Researcher: The target is a DUF7660 family protein from Alteromonadales: MNKPSVNSKSELLSLIKSLSSENPDSWENKTASDFVEALGAWLNDADGYYKNFNLAVGADTPSWQLFADAIQAARHYE

The starting antibody Fv, numbered sequentially along each chain, is: VH: EVQLQQFGAELVKPGASVKISCKASGYTSTSLLIDWVKQSHGKSLEWIGDIFEAIDQEVYNQKFKGKATLTVDKSSSTAYMELRSLTSEDTAIYYCARIRRKGNNHWGQGTSVTVSS VL: DIVMTQSPSSLSVSAGEKVTMSCKSSQSLLNKFSDKILLAWYQQKPGQPPKLLISGASTRASGVPDRFTGSGSGTDFTLTISSVQAEDLAVYYCQNLNVFPFTFGAGTKLELK

The predicted pose of the binder on its target:
């Protein structure tokens, strides 16, 4: 896995800036309402993604990485 | 319109590995979410897992952990599934699919894997 | 894991008859976040991949004829074909899309007399 880690507010802001510069037509979830719904849908499923790998990131524990994963997923999840 | 392209058939020996490809086209989005499904002859469908490119993470059905490894090549929009330590029980058709809760699913035509000595 | 139980395993009917088949889940398919029922039905004809018929327990996929109706809630679901046509010869599967793993039922095979 070459998944970049996000371990600070500064790294999260850098990621968000990058995401905000993407063409919104490339996202499956193009409206704010769709994005927020997808954010919730992914967070509700997130245990499946983390438990398979025994990752240090947990779906029930707030972290910069969980936040980063959630906003990246919300572009395309449902 | 999304299309998932799978190829052919694989004849392999017990104990070997095989890597099956699934090329996506017609995506307007920059990220893949691909499910994999096994169908043995005369048997039901089994969900193997999915790979979500947007977060570089997989979910596996526990039955297939250690058997299947899911990967994506971002540059070619191609998902892969590797099956290892093959036995006759792995003989099946393997589908890749875009399975959506809200509908508009897309399925590849399947890759037939035959494990014979 | 959610176990999906379909019945009957096979049906043999005449063209034009009404067909009803059952899918039962071992746990609720009502998603706690979305409040939607996350159950799909598929048709698989010989030599083809599965084709989506119904999403959300009751929503027909694009291009699916009106004779196909999905219903049910919670753990008990039904697929009904109001007037069976020759082209409906297939195996029908239900799938849990509520929680991982996204398990399938064993299928109901529809045959025409």
């Amino acid at each position: 896995m070459n998944k970049p880690s996000v371990n600070s507010k500064s790294e999260l802001l850098s990621l968000i800036k990058s995401l905000s510069s993407e063409n919104p037509d490339s996202w499956e979830n193009k409206t704010a309402s769709d994005f927020v719904e997808a954010l919730g849908a992914w967070l509700n499923d997130a245990d499946g993604y983390y438990k398979n790998f025994n990752l240090a990131v947990g779906a029930d524990t707030p972290s910069w990485q969980l936040f980063a994963d959630a906003i990246q997923a919300a572009r395309h999840y449902e | 319109e999304v299309q998932l392209q799978q190829f052919g058939a694989e004849l392999v020996k017990p104990g070997a590995s095989v890597k099956i490809s699934c090329k996506a086209s017609g995506y307007t989005s920059t990220s893949l979410l691909i499910d994999w499904v096994k169908q043995s002859h005369g048997k039901s469908l089994e969900w193997i897992g999915d790979i979500f490119e947007a977060i570089d993470q997989e979910v596996y059905n526990q039955k297939f952990k250690g058997k299947a490894t899911l990967t994506v090549d971002k540059s070619s929009s191609t998902a892969y599934m590797e099956l290892r330590s093959l036995t006759s029980e792995d003989t099946a058709i393997y589908y890749c699919a875009r399975i959506r809760r809200k509908g508009n699913n897309h399925w590849g035509q399947g890759t037939s894997v035959t494990v014979s000595s | 894991d959610i176990v999906m139980t379909q019945s009957p395993s096979s049906l043999s009917v005449s063209a034009g008859e009404k067909v009803t088949m059952s899918c039962k889940s071992s746990q609720s398919l009502l998603n706690k976040f979305s409040d939607k029922i996350l159950l799909a039905w598929y048709q698989q004809k010989p030599g083809q991949p599965p084709k989506l018929l119904i999403s959300g327990a009751s929503t027909r996929a694009s291009g699916v004829p009106d004779r196909f109706t999905g219903s049910g809630s919670g753990t008990d679901f039904t697929l009904t074909i109001s007037s069976v046509q020759a082209e409906d010869l297939a195996v029908y599967y239900c799938q849990n899309l509520n929680v991982f793993p996204f398990t399938f039922g064993a299928g109901t095979k529809l045959e025409l007399k």

Modeller: Every structure and binding outcome here comes from computation rather than experiment.

Researcher: Is the effect of H:p.Glu58Phe/H:p.Arg100Lys on affinity positive, negative, or null?

Modeller: Null, as predicted, so the starting design remains the reference. In CDR-H2, H:Phe58 keeps the contacts with target Met1 and Phe53 and adds Asn52. In CDR-H3, H:Lys100 keeps the salt bridge to target Glu28 but loses the one to Glu78. Gain and loss may cancel.

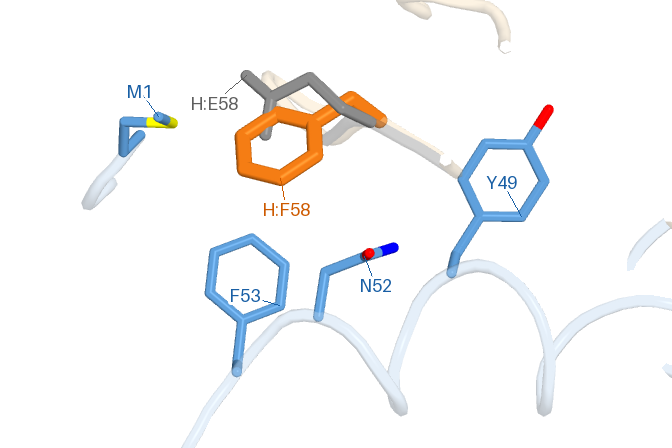
H:p.Glu58Phe is shown with the old side chain gray, the new one orange, and target Met1, Asn52 and Phe53 blue. Here and below, any dashes link polar atoms that lie close in one sampled model; the text goes by what most predictions agree on, which may be fewer bonds.

Researcher: In short, what is the expected effect of H:p.Gly103Arg on binding?

Modeller: It is expected to enhance binding, and becomes the reference. The CDR-H3 glycine has no steady contact, whereas arginine forms salt bridges with target Asp34 and Glu78 and hydrogen bonds with Asn29 and the Glu28 backbone. A long, positive side chain appears to suit this acidic patch.

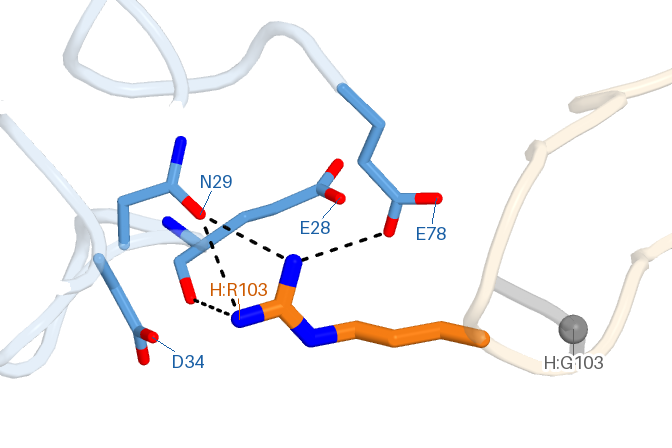
H:p.Gly103Arg is shown with target Glu28, Asn29, Asp34 and Glu78, the old binder overlaid on the new pose.

Researcher: Could H:p.Asp50Leu/H:p.Phe52Ser weaken the interaction?

Modeller: Unlikely; predicted binding stays similar, and the reference stands. In CDR-H2, H:Leu50 loses a hydrogen bond to target Tyr49, and H:Ser52 gives up the ring's packing against target Trp42, Ala73, His76 and Tyr77. The contacts do not readily explain why this costs so little.

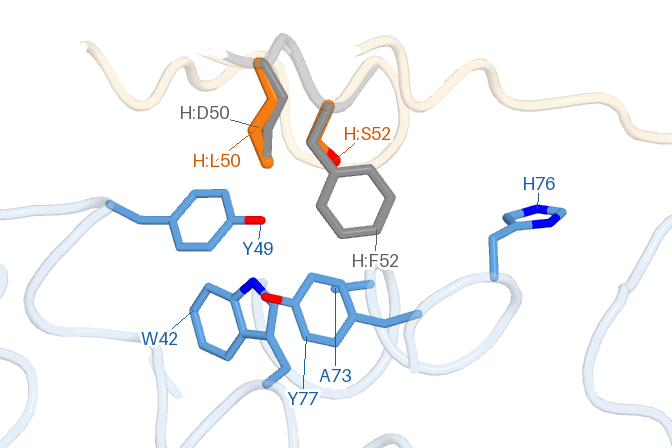
H:p.Asp50Leu/H:p.Phe52Ser is shown with target Trp42, Tyr49, Ala73 and Tyr77.

Researcher: Is the H:p.Thr28Ser/H:p.Arg98Lys variant a stronger binder?

Modeller: No, it is predicted to bind about as well, and is not kept. In CDR-H1, H:Ser28 only grazes target Ser26, where threonine rests against it. In CDR-H3, H:Lys98 loses a hydrogen bond to the target's His76 backbone but preserves the Glu28 salt bridge, which may be enough here.

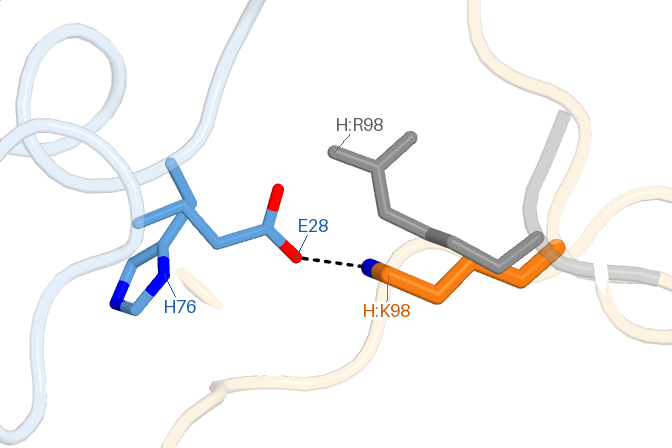
H:p.Arg98Lys is shown with target Glu28 and His76.

Researcher: Is the effect of H:p.Gln57Met/H:p.Arg103Ser positive, negative, or null?

Modeller: Null in the predictions, leaving the reference unchanged. In CDR-H2, H:Met57 extends its packing from target Tyr49 and Tyr50 to Lys3 and Phe53. H:Ser103 reduces the arginine's network to a hydrogen bond with target Glu78. Better nonpolar packing may offset the lost charge.

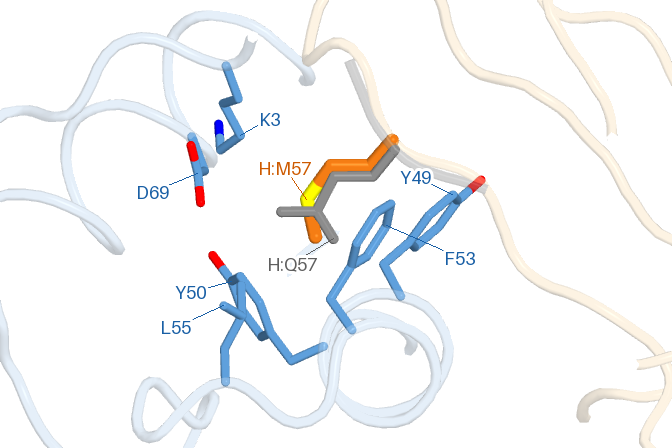
H:p.Gln57Met is shown with target Lys3, Tyr49, Tyr50 and Phe53.

Researcher: What is the expected effect of H:p.Ile55Glu?

Modeller: It is expected to diminish binding greatly. This CDR-H2 isoleucine lies against target Trp42, Tyr49, Asp69, Gln72 and Ala73. Glutamate loses the aromatic contacts and puts a negative charge beside Asp69, so lost packing and repulsion probably both contribute.

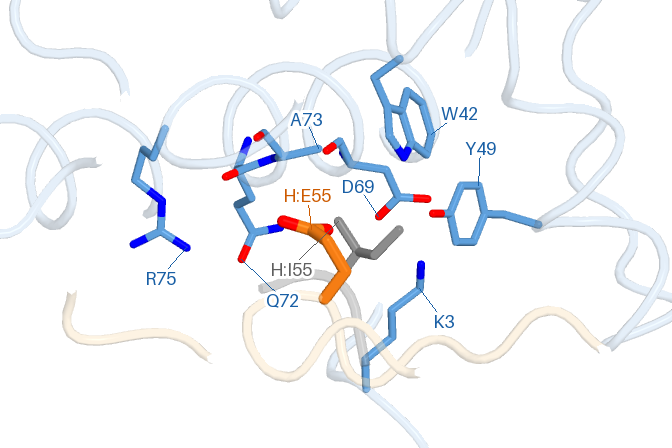
H:p.Ile55Glu is shown with target Trp42, Tyr49, Asp69 and Ala73.

Researcher: Could H:p.Asp56Phe/H:p.Gln57Ile weaken the interaction?

Modeller: Unlikely; it is predicted to strengthen it, and both substitutions enter the reference. H:Phe56 trades hydrogen bonds to the target's Asn2 and Lys3 backbone for packing across Met1, Lys3 and Pro4. H:Ile57 keeps target Tyr50, leaves Tyr49 and gains Lys3 and Phe53. This region seems to favor nonpolar side chains, though neither substitution can take the credit alone.

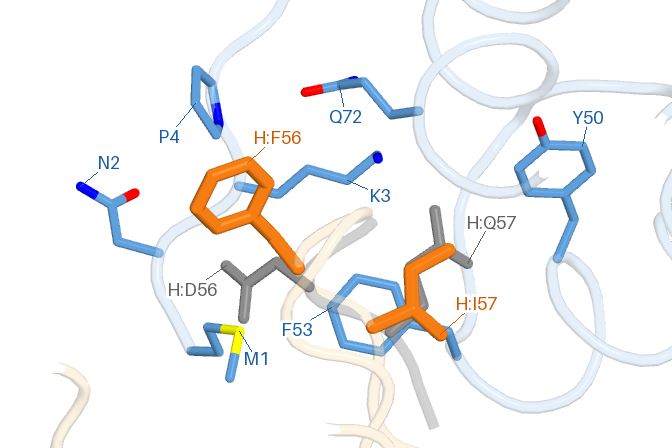
H:p.Asp56Phe/H:p.Gln57Ile is shown with target Met1, Lys3, Pro4, Tyr50 and Phe53.

Researcher: Is the H:p.Ile57Met/H:p.Arg101His variant a stronger binder?

Modeller: No, it is modelled as weaker than the reference. H:Met57 retains the isoleucine's partners and adds target Tyr49. In CDR-H3, however, H:His101 loses the salt bridge to target Asp45 and the hydrogen bonds to Glu78, which is the likelier cause.

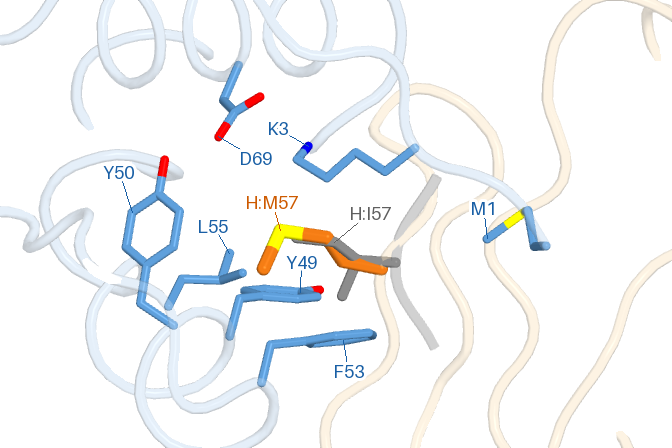
H:p.Ile57Met is shown with target Lys3, Tyr49, Tyr50 and Phe53.

Researcher: Is the effect of H:p.Arg100His/L:p.Leu38Arg on affinity positive, negative, or null?

Modeller: Positive, by prediction, and the pair joins the reference. In CDR-L1, leucine has no lasting contact, while L:Arg38 forms a salt bridge with target Asp45 and a hydrogen bond to the Glu78 backbone. H:His100 exchanges a salt bridge to target Glu28 for hydrogen bonds to Glu28 and Glu78. Positive charge may be better placed this way.

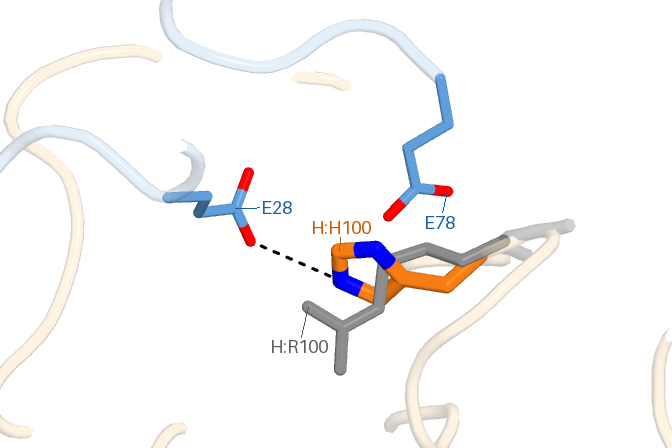
H:p.Arg100His is shown with target Glu28 and Glu78.

Researcher: Briefly, how should H:p.Ile57Val/H:p.Arg98Lys affect binding?

Modeller: It is expected to diminish binding sharply. The shorter H:Val57 touches target Tyr49 and Phe53 but loses Lys3 and Tyr50, and H:Lys98 again loses the bond to target His76. That lysine is tolerated in an earlier round, so suspicion falls on valine, although the reference differs.

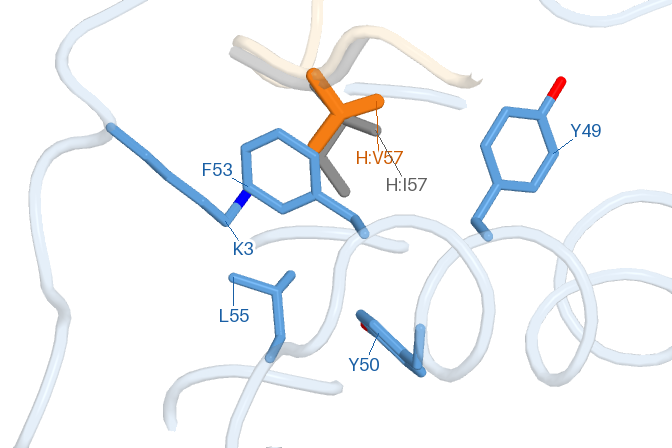
H:p.Ile57Val is shown with target Lys3, Tyr49, Tyr50 and Phe53.

Researcher: Could H:p.Ile57Leu/L:p.Phe33Gln weaken the interaction?

Modeller: Yes, it is predicted to weaken it. H:Leu57 adds target Tyr49 and Leu55, but H:Glu53 and H:Glu58 lose hold of target Met1. In CDR-L1, L:Gln33 keeps target Gly40 and Asn44 but loses Ala41. A ring may cover that helical surface better, though either substitution could be responsible.

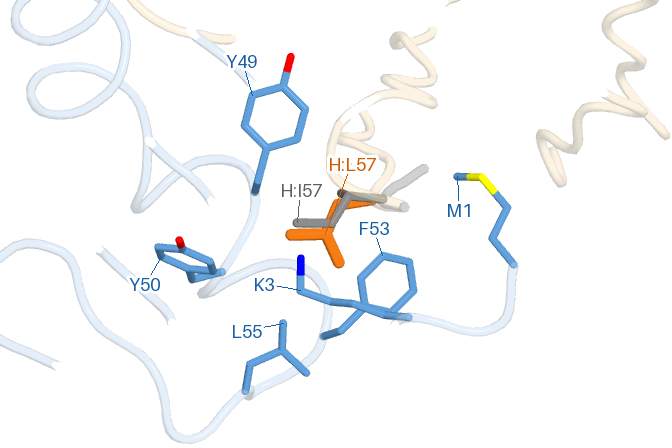
H:p.Ile57Leu is shown with target Met1, Tyr49, Phe53 and Leu55.

Researcher: Is the H:p.Phe52Trp/L:p.Arg38Tyr variant a stronger binder?

Modeller: No, its computed binding is far weaker. H:Trp52 meets target Trp42, Ala73 and Tyr77 just as phenylalanine does. L:Tyr38 loses the salt bridge to target Asp45 and only brushes Glu78, so the missing arginine is the more plausible cause.

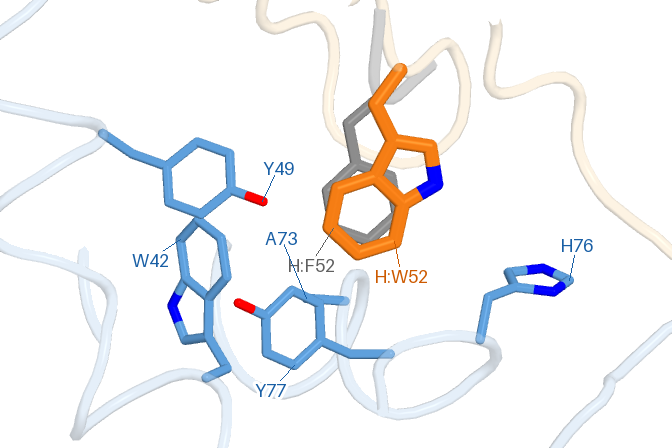
H:p.Phe52Trp is shown with target Trp42, Ala73 and Tyr77.

Researcher: Is the effect of H:p.Glu53Gln/L:p.Phe100Glu positive, negative, or null?

Modeller: Strongly negative in the predictions. In CDR-L3, L:Phe100 lies against target Gly48 and Tyr49, which glutamate scarcely reaches. In CDR-H2, H:Gln53 also slips from target Met1. Replacing a ring with an acid near an already acidic target probably matters more, but the two effects are not separated.

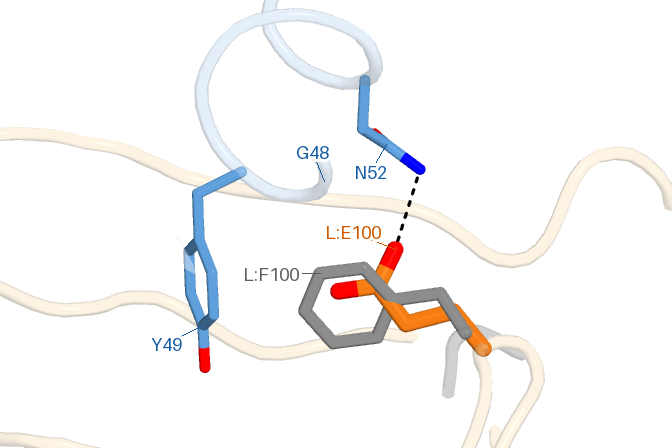
L:p.Phe100Glu is shown with target Gly48, Tyr49 and Asn52.

Researcher: What is the expected effect of H:p.Arg103Ser alone?

Modeller: It is expected to diminish binding. Serine loses the salt bridge to target Glu78 and the hydrogen bonds to Glu28 and Asn29. This fits the idea that H:Met57 compensates for the same substitution in the earlier round.

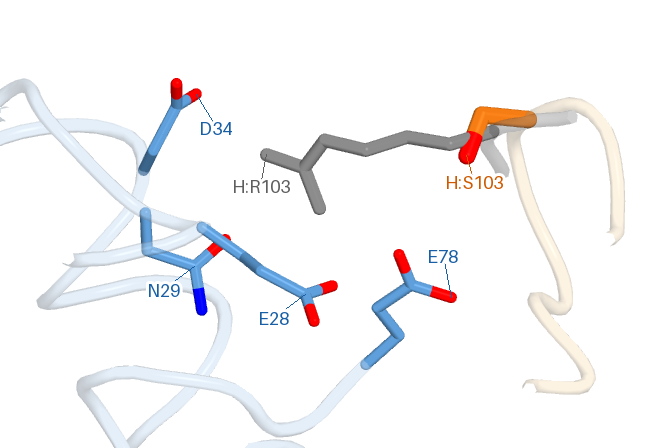
H:p.Arg103Ser is shown with target Glu28, Asn29 and Glu78.

Researcher: Could H:p.Phe52Val/H:p.His100Ser weaken the interaction?

Modeller: Yes, the predicted loss is large. H:Val52 no longer reaches target Trp42, Ala73 or Tyr77, and H:Ser100 keeps a hydrogen bond to target Glu78 but loses Glu28. Since the earlier H:Ser52 variant holds up, losing the ring may not be the whole explanation.

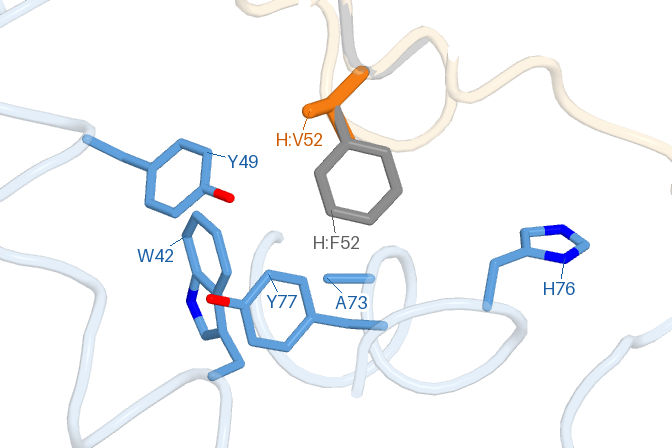
H:p.Phe52Val is shown with target Trp42, Ala73 and Tyr77.

Researcher: Is the H:p.Arg103Thr variant a stronger binder?

Modeller: No, it is modelled as much weaker. Threonine makes no stable target contact, and nearby H:His100 loses its bond to target Glu28. Like serine, it presumably lacks the reach and charge for this patch; the contacts do not clearly explain its larger penalty.

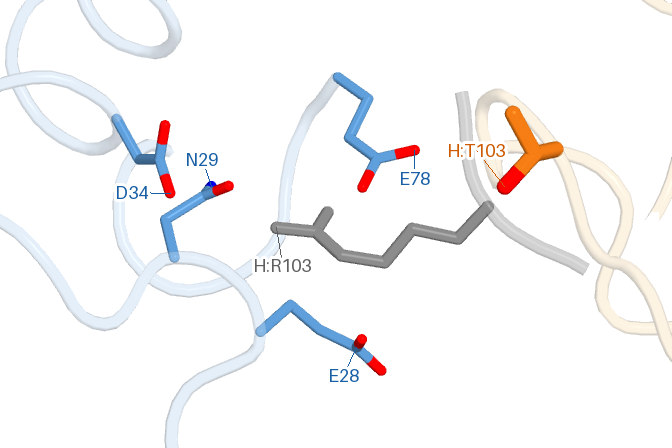
H:p.Arg103Thr is shown with target Glu28, Asn29 and Glu78.

Researcher: Is the effect of H:p.Ile57Val/L:p.Arg38Tyr positive, negative, or null?

Modeller: Negative, with a large predicted drop. H:Val57 loses target Tyr50 and Phe53, while L:Tyr38 loses the bonds to target Asp45 and Glu78. Each also appears in another poorly faring pair, but neither appears alone, so their shares are uncertain.

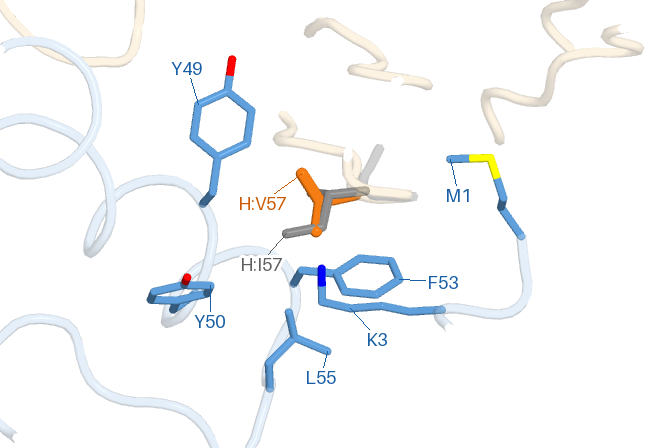
H:p.Ile57Val is shown with target Lys3, Tyr49, Tyr50 and Phe53.

Researcher: What is the expected effect of L:p.Arg38Gln?

Modeller: It is expected to diminish binding greatly. Glutamine, polar but shorter and neutral, holds neither target Asp45 nor Glu78. This lone substitution isolates the importance of L:Arg38 and suggests that polarity cannot replace its charge and reach.

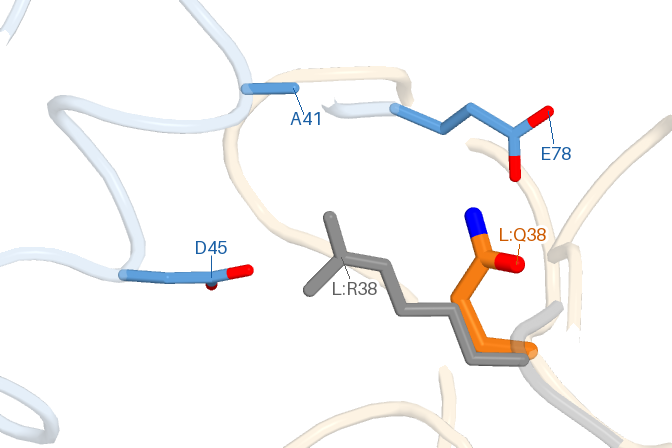
L:p.Arg38Gln is shown with target Ala41, Asp45 and Glu78.

Researcher: Which design is best overall?

Modeller: The reference carrying H:p.Asp56Phe/H:p.Gln57Ile/H:p.Arg100His/H:p.Gly103Arg/L:p.Leu38Arg, which is predicted to bind far better than the start and has a confidently modelled interface: VH: EVQLQQFGAELVKPGASVKISCKASGYTSTSLLIDWVKQSHGKSLEWIGDIFEAIFIEVYNQKFKGKATLTVDKSSSTAYMELRSLTSEDTAIYYCARIHRKRNNHWGQGTSVTVSS VL: DIVMTQSPSSLSVSAGEKVTMSCKSSQSLLNKFSDKIRLAWYQQKPGQPPKLLISGASTRASGVPDRFTGSGSGTDFTLTISSVQAEDLAVYYCQNLNVFPFTFGAGTKLELK

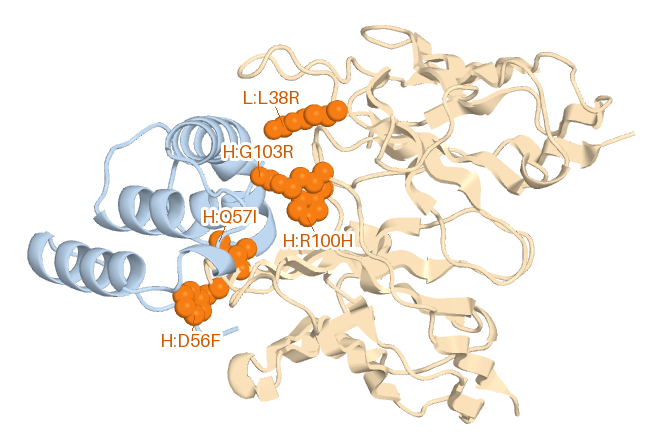
The final complex is shown with the target pale blue, the binder pale orange and the substituted side chains as orange spheres.

Researcher: What does this target want from a binder?

Modeller: The predictions favor long, positive side chains facing target Glu28, Asp34, Glu37, Asp45 and Glu78. The evidence is clearest for H:Arg103 and L:Arg38, with H:Arg98, H:His100, H:Arg101 and H:Lys102 contributing to the same polar network.

They also favor nonpolar packing from CDR-H2: H:Ile55 against target Trp42 and Ala73, and H:Phe56 with H:Ile57 against the target's N-terminus, Tyr50 and Phe53. Paired substitutions suggest, less firmly, keeping L:Phe33 and L:Phe100, while the evidence on H:Phe52 is mixed.

They disfavor an acid beside target Asp69 and neutral replacements for H:Arg103 or L:Arg38. Shortening H:Ile57 to valine or giving up H:Arg101 is probably best avoided too.